The starting design was a nanobody (VHH) modelled against a universal stress protein from Actinomycetes. All structures and binding outcomes described here were computed, not measured.

Target sequence: MAVVVGFIPTPVGFDALDTARAQAESRGGPLIVLNVVHSNDEDDPRHASDGDLDAAADRLRGSAVRVDIRQETSDEDISDVLLDTVEKEKAELLVIGLRRERDVARHLLGITPQKLLLSAPCDVLVV

Starting nanobody sequence: DVQLVESGGGLVQPGGSLRLSCAASGFTSSIAAMGWFRQAPGKEREFIGAINVAGGSKFYAVSVKGRFTISRDNSKNTLYLQMNSLRPEDTAVYYCAALVRLSGEGLYKTYWGQGTLVTVSS

Predicted starting complex, target first:
Amino acid sequence: MAVVVGFIPTPVGFDALDTARAQAESRGGPLIVLNVVHSNDEDDPRHASDGDLDAAADRLRGSAVRVDIRQETSDEDISDVLLDTVEKEKAELLVIGLRRERDVARHLLGITPQKLLLSAPCDVLVV
Amino acid sequence: DVQLVESGGGLVQPGGSLRLSCAASGFTSSIAAMGWFRQAPGKEREFIGAINVAGGSKFYAVSVKGRFTISRDNSKNTLYLQMNSLRPEDTAVYYCAALVRLSGEGLYKTYWGQGTLVTVSS
């Protein structure tokens, strides 16, 4: 069963990759790594550079399951893109990296964490 | 588990107001946040807004900001949605949702009510 991780290039975002890999390996994978960026905001801190995506791939090297790293540019709300991916992949788990103070994390995900968490059609693991 | 029961739905004229309630019962101490969603016929479920249990921070979808207000009772077990300046496009089944902490650090699941119908029509 698939595990989806919403990735942002922050320390907690990279830690979420490790957690998501462990979950995917225990569930038999695959692991879908998704970085969503708004189509016209290159300065968005959620935007993973090519270097950030390379670092994510390096971090996940040697995983026992298939790992699929994606970056999607979208005009849509970022949480909607994540949730759509969860539905399409029939994921049983969504993993996201958040700070303990959830209101601050909305700037990192581009939407309120509450919307994403409440909307998910599967369990959510917050790192 | 947590059980959610919505009430207050009905027929209202455009420009009118309506207040929805959501009573939570069961293991309510595990609720981290509560929110409202709606689903019009043939459409996907739409997020309306949410409130954190700790601190009471509120969040609204752009489509309802300024018209709808979320609040919680001091008892902390009843969520409200005050809807003002209602329009025909607000016609939908309105659902209450509760974000619940599960066993295991960081694990969450959402529980849903059965919904209450709001019809805005002249």

Residues are numbered sequentially along each chain, not by an antibody scheme. The binder's CDR3 ran alongside a target strand: G106 and Y108 formed backbone hydrogen bonds with target V126 and V124, respectively, and L107 rested against target L125. On a target helix, binder L99 contacted L117 and L118, whose backbones were hydrogen-bonded by binder T110. Framework F37 met target L118 and S119, and framework F47 met target K115. In CDR2, N52 hydrogen-bonded to target Q114, while F59 lay against target R106, T112 and Q114.

Each design was compared with its parent, the best design up to that point.

## Design 1

Substituting A to G at position 97, in CDR3, left predicted binding about the same. Both residues only grazed target L118, although binder T110 lost its hydrogen bond to the L118 backbone. The starting design remained the parent.

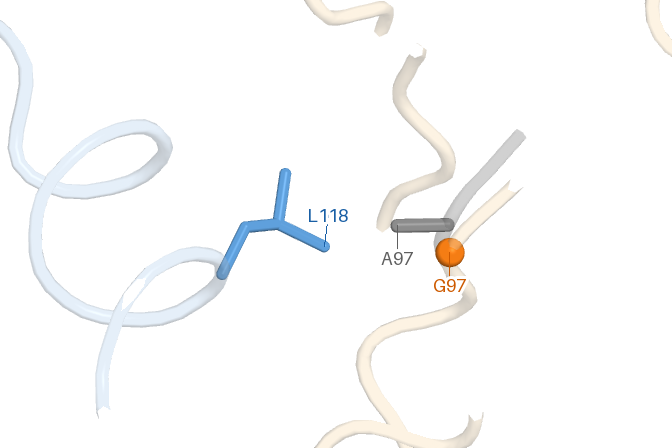
A to G at position 97 beside target L118, with the old side chain gray, the new orange and target residues blue. Each close-up shows one of several predicted models, with close polar atoms joined by dashes; the discussion ignores those that don't recur across predictions.

## Design 2

L to I at position 99, in CDR3, was predicted to diminish binding severely and was discarded. Leucine had nestled against target L117 and L118, whereas the variant could not be placed reliably. Isoleucine branches closer to the backbone and may fit this site poorly despite its similar hydrophobicity.

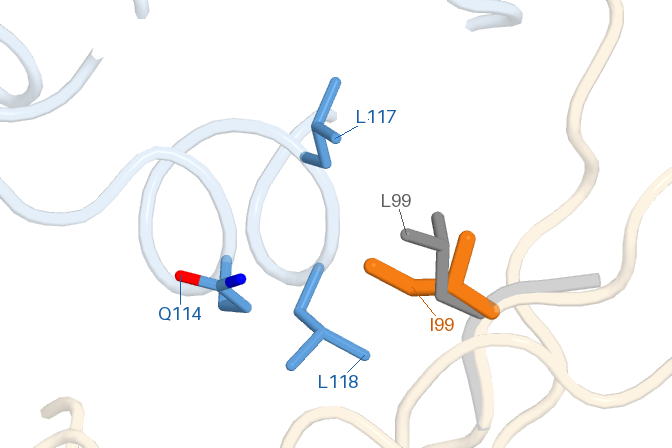
L to I at position 99, overlaid on the parent's pose, with target Q114, L117 and L118.

## Design 3

With N to S at position 52, in CDR2, the modelled interface improved, and this design became the parent. Asparagine's hydrogen bond and packing with target Q114 gave way to a marginal contact, and binder F59 also lost its packing against Q114. These losses do not explain the gain.

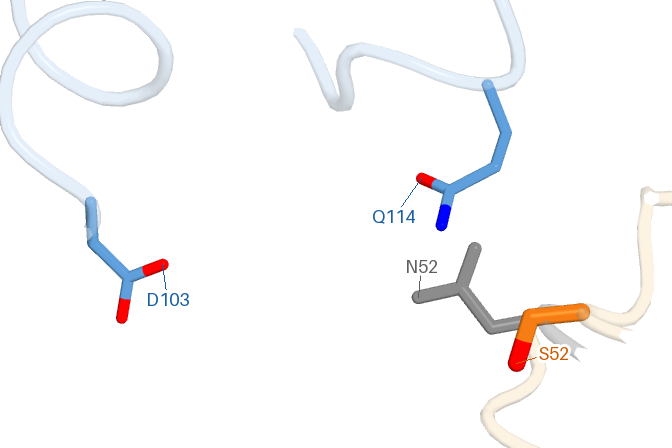
N to S at position 52, with target D103 and Q114.

## Design 4

S to N at position 57, in CDR2, was expected neither to help nor to hurt and was not kept. Neither polar side chain engaged the target consistently.

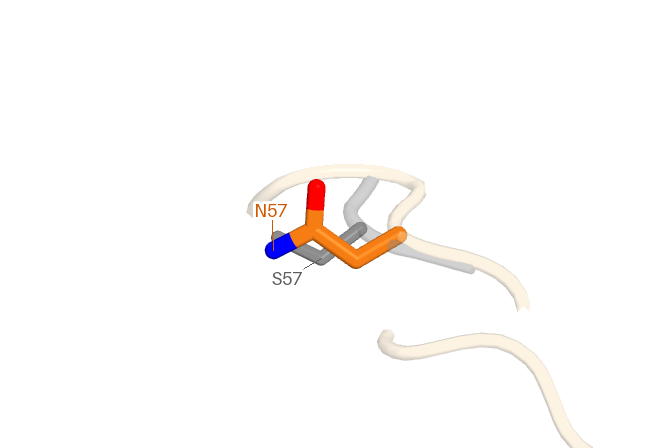
S to N at position 57, with no target residue near enough to draw.

## Design 5

The design carrying F to Q at position 59, in CDR2, outperformed the parent in silico and replaced it. Both side chains lay against target loop residue T112. A polar amide may suit the surroundings of that threonine better than an aromatic ring.

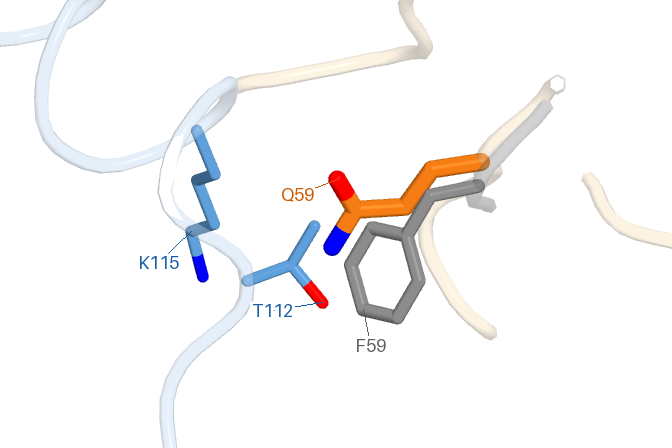
F to Q at position 59, with target T112 and K115.

## Design 6

Reverting S to N at position 52 made little computed difference, so serine stayed. Asparagine regained packing against target Q114 but not the original hydrogen bond. Serine's earlier advantage may therefore have depended on having phenylalanine at binder position 59.

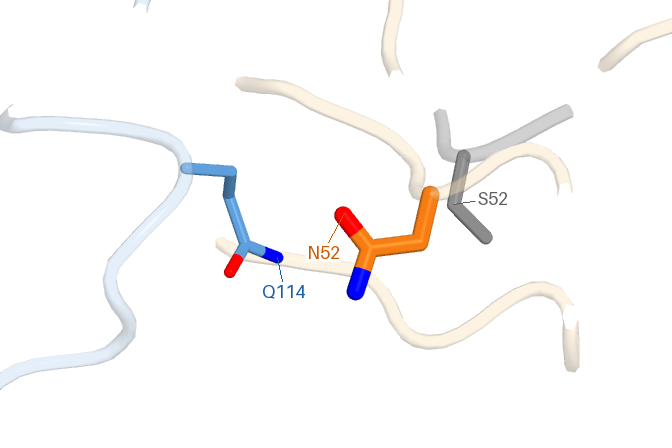
S to N at position 52, with target Q114.

## Design 7

K to R at position 109, in CDR3, was predicted to boost binding and was carried forward. Arginine preserved lysine's salt bridge with target strand residue D123 and added packing against it. Its broad, flat guanidinium group probably engaged the aspartate more fully.

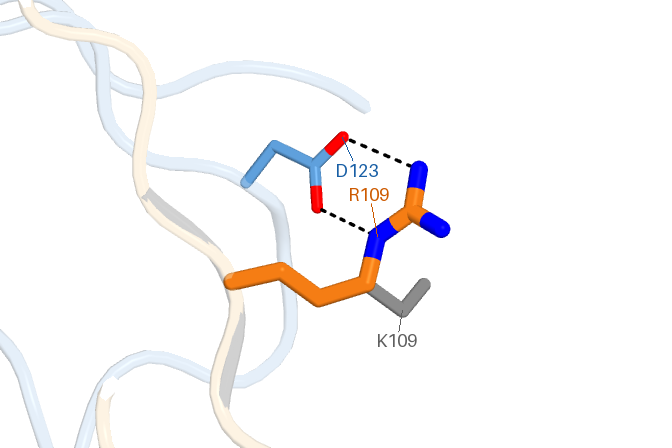
K to R at position 109, with target D123.

## Design 8

After R to E at position 109, the modelled interface deteriorated sharply, and arginine was retained. No dependable binding arrangement emerged. The charge reversal presumably turned the salt bridge with target D123 into a repulsion.

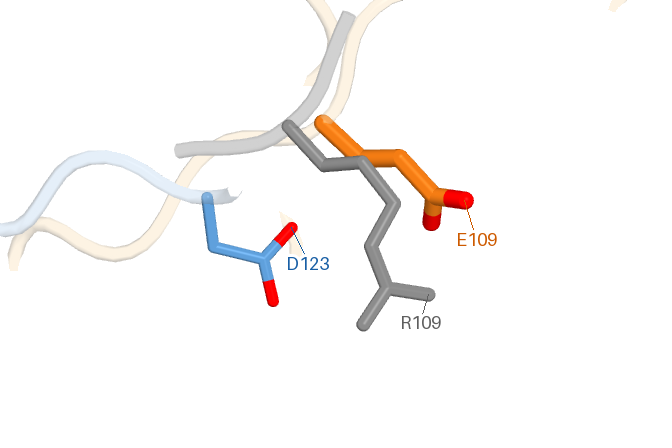
R to E at position 109, with target D123.

## Design 9

L to F at position 107, in CDR3, performed on a par with the parent in silico and was not adopted. The ring kept leucine's contact with target L125 and also reached target L93, while binder E105 gained a salt bridge with target R99. The added contacts brought no evident benefit.

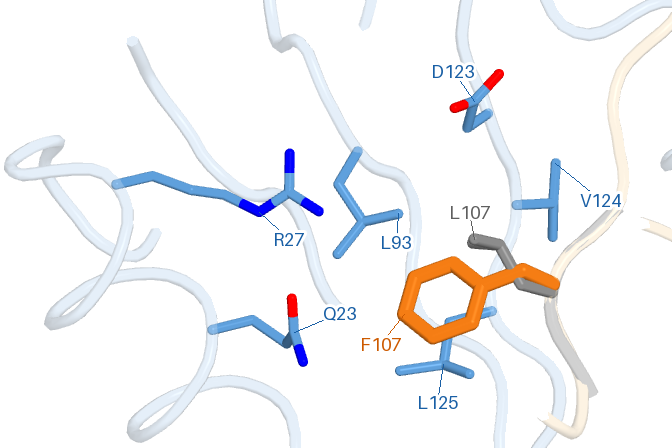
L to F at position 107, with target residues including L93 and L125.

## Design 10

Expected affinity held steady with E to Q at position 105, in CDR3, and the parent stood. A backbone hydrogen bond to target loop residue R99 was replaced by glancing contacts with target L125 and V126. Neither that bond nor the negative charge appeared essential.

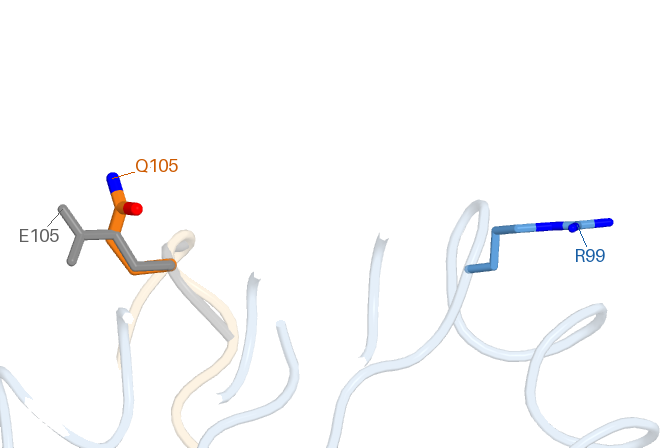
E to Q at position 105, with target R99.

## Design 11

L to N at position 107 was expected to reduce affinity and was rejected. Where leucine had packed against target L125, asparagine merely brushed V124 and L125. A polar amide is probably a poor partner for this hydrophobic stretch of strand.

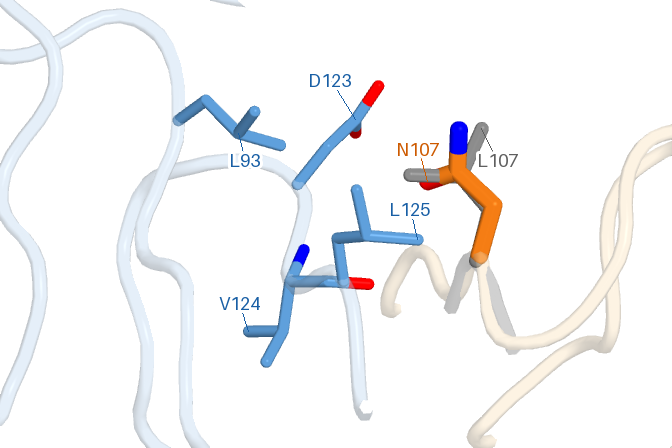
L to N at position 107, with target L93, D123, V124 and L125.

## Design 12

L to V at position 107 had little effect on predicted binding, and leucine stayed. Valine maintained the packing against target L125. Together with the phenylalanine and asparagine results, this suggested that hydrophobicity mattered more than size here.

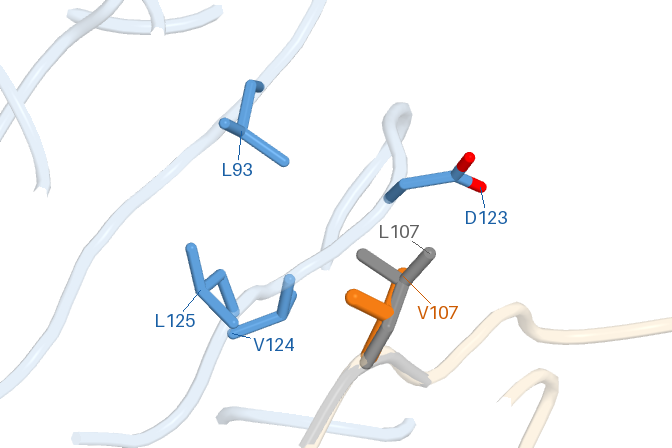
L to V at position 107, with target L93, D123, V124 and L125.

## Design 13

The design with E to P at position 105 roughly matched the parent in silico and did not displace it. Proline lost the backbone hydrogen bond to target R99 and only skimmed target L125, again suggesting that the bond was dispensable.

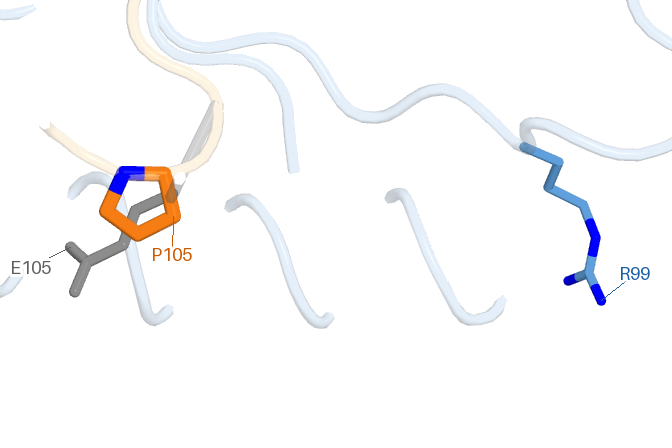
E to P at position 105, with target R99.

## Design 14

A to Y at position 33, in CDR1, was predicted to be neutral and was set aside. Alanine had scarcely reached target Q114 and L118, whereas tyrosine packed against both and against L117. However, a hydrogen bond that binder Q59 made to target T112 in the parent disappeared, possibly offsetting the new packing.

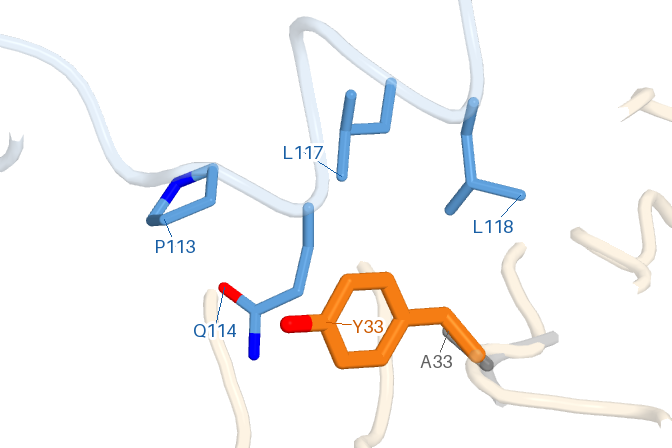
A to Y at position 33, with target P113, Q114, L117 and L118.

## Design 15

T to V at position 110, in CDR3, left expected affinity essentially unchanged, and threonine was kept. Valine still packed against target L118 but lacked the hydroxyl needed to bond to the L117 and L118 backbone. Its threonine-like shape may have been sufficient.

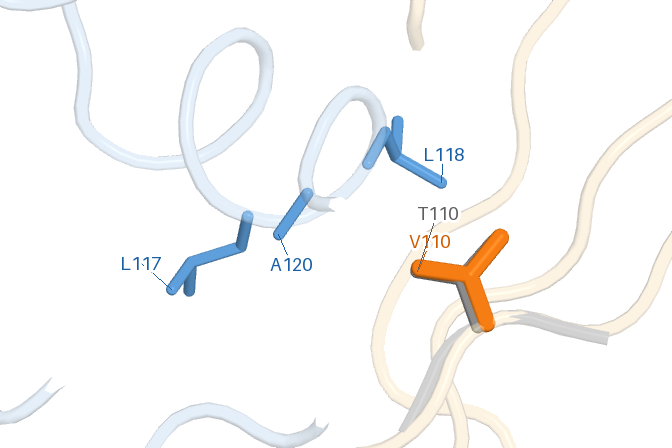
T to V at position 110, with target L117, L118 and A120.

## Design 16

T to I at position 110 was expected to hurt binding greatly and was dropped. Isoleucine kept the packing against target L118 but lost the hydrogen bonds, and binder F37 no longer packed against target S119. Because valine had tolerated losing the same bonds, extra bulk was the likelier cause.

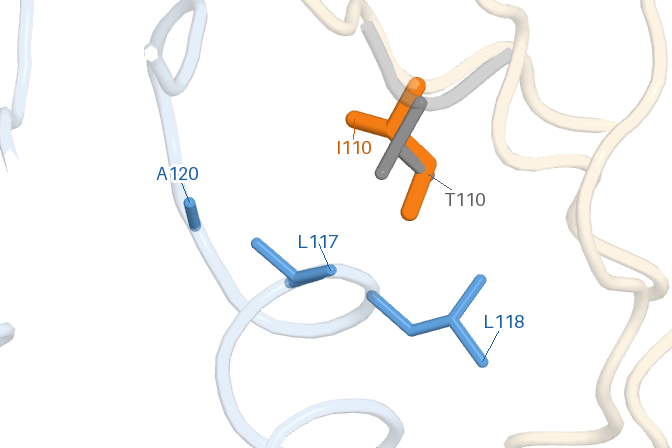
T to I at position 110, with target L117, L118 and A120.

## Design 17

With G to P at position 104, in CDR3, the modelled interface neither improved nor deteriorated appreciably, so glycine remained. Its backbone hydrogen bond to target R99 was lost, and proline made no persistent target contact, implying that this bond contributed little.

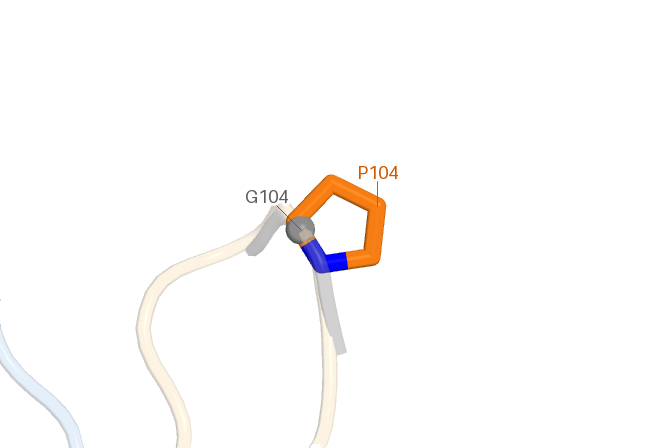
G to P at position 104, with no target residue near enough to draw.

## Design 18

G to A at position 35, in CDR1, produced no clear shift in predicted binding and was not retained. The added methyl group turned a faint contact with target L118 into packing, but binder T110 lost its hydrogen bond to the L118 backbone. The two effects may have been small or may have cancelled.

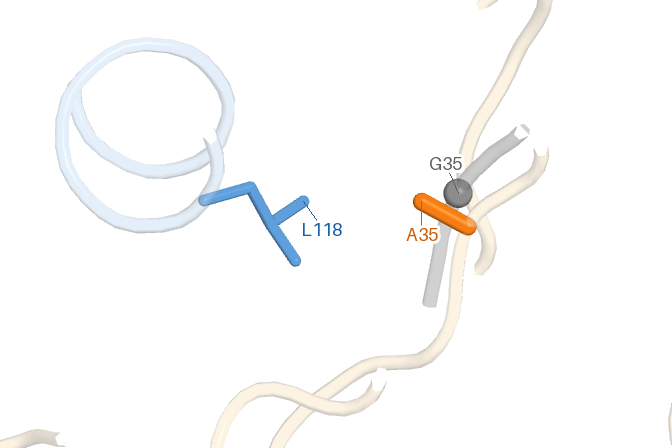
G to A at position 35, with target L118.

## Final design and target preferences

Design 7 was the best overall and far outperformed the starting nanobody in silico. It carried N to S at position 52, F to Q at position 59 and K to R at position 109.

Final nanobody sequence: DVQLVESGGGLVQPGGSLRLSCAASGFTSSIAAMGWFRQAPGKEREFIGAISVAGGSKQYAVSVKGRFTISRDNSKNTLYLQMNSLRPEDTAVYYCAALVRLSGEGLYRTYWGQGTLVTVSS

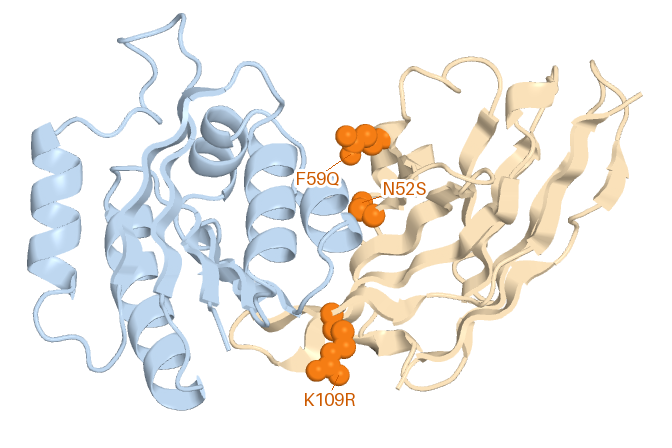
The final complex, with the target pale blue, the binder pale orange and side chains differing from the start shown as orange spheres.

The predictions favored a binder that covered the target helix around L117 and L118 while pairing with the target strand from D123 to V126. At the helix, they favored leucine at binder position 99 and a compact threonine or valine at 110, supported by framework F37 and F47, which were never varied. Along the strand, binder G106 and Y108, also unvaried, supplied backbone pairing. Position 107 called for a hydrophobic side chain against target L125, and 109 for a positive charge, preferably arginine, facing target D123. In CDR2, glutamine was preferred to phenylalanine at 59, beside target T112; with it in place, serine and asparagine served similarly at 52.

The predictions argued against isoleucine at binder positions 99 and 110, a negative charge at 109 and polar asparagine at 107. Extra packing from positions 33, 35 or 107 brought no computed gain, and the backbone bonds from 104 and 105 to target R99 could each be lost at little predicted cost.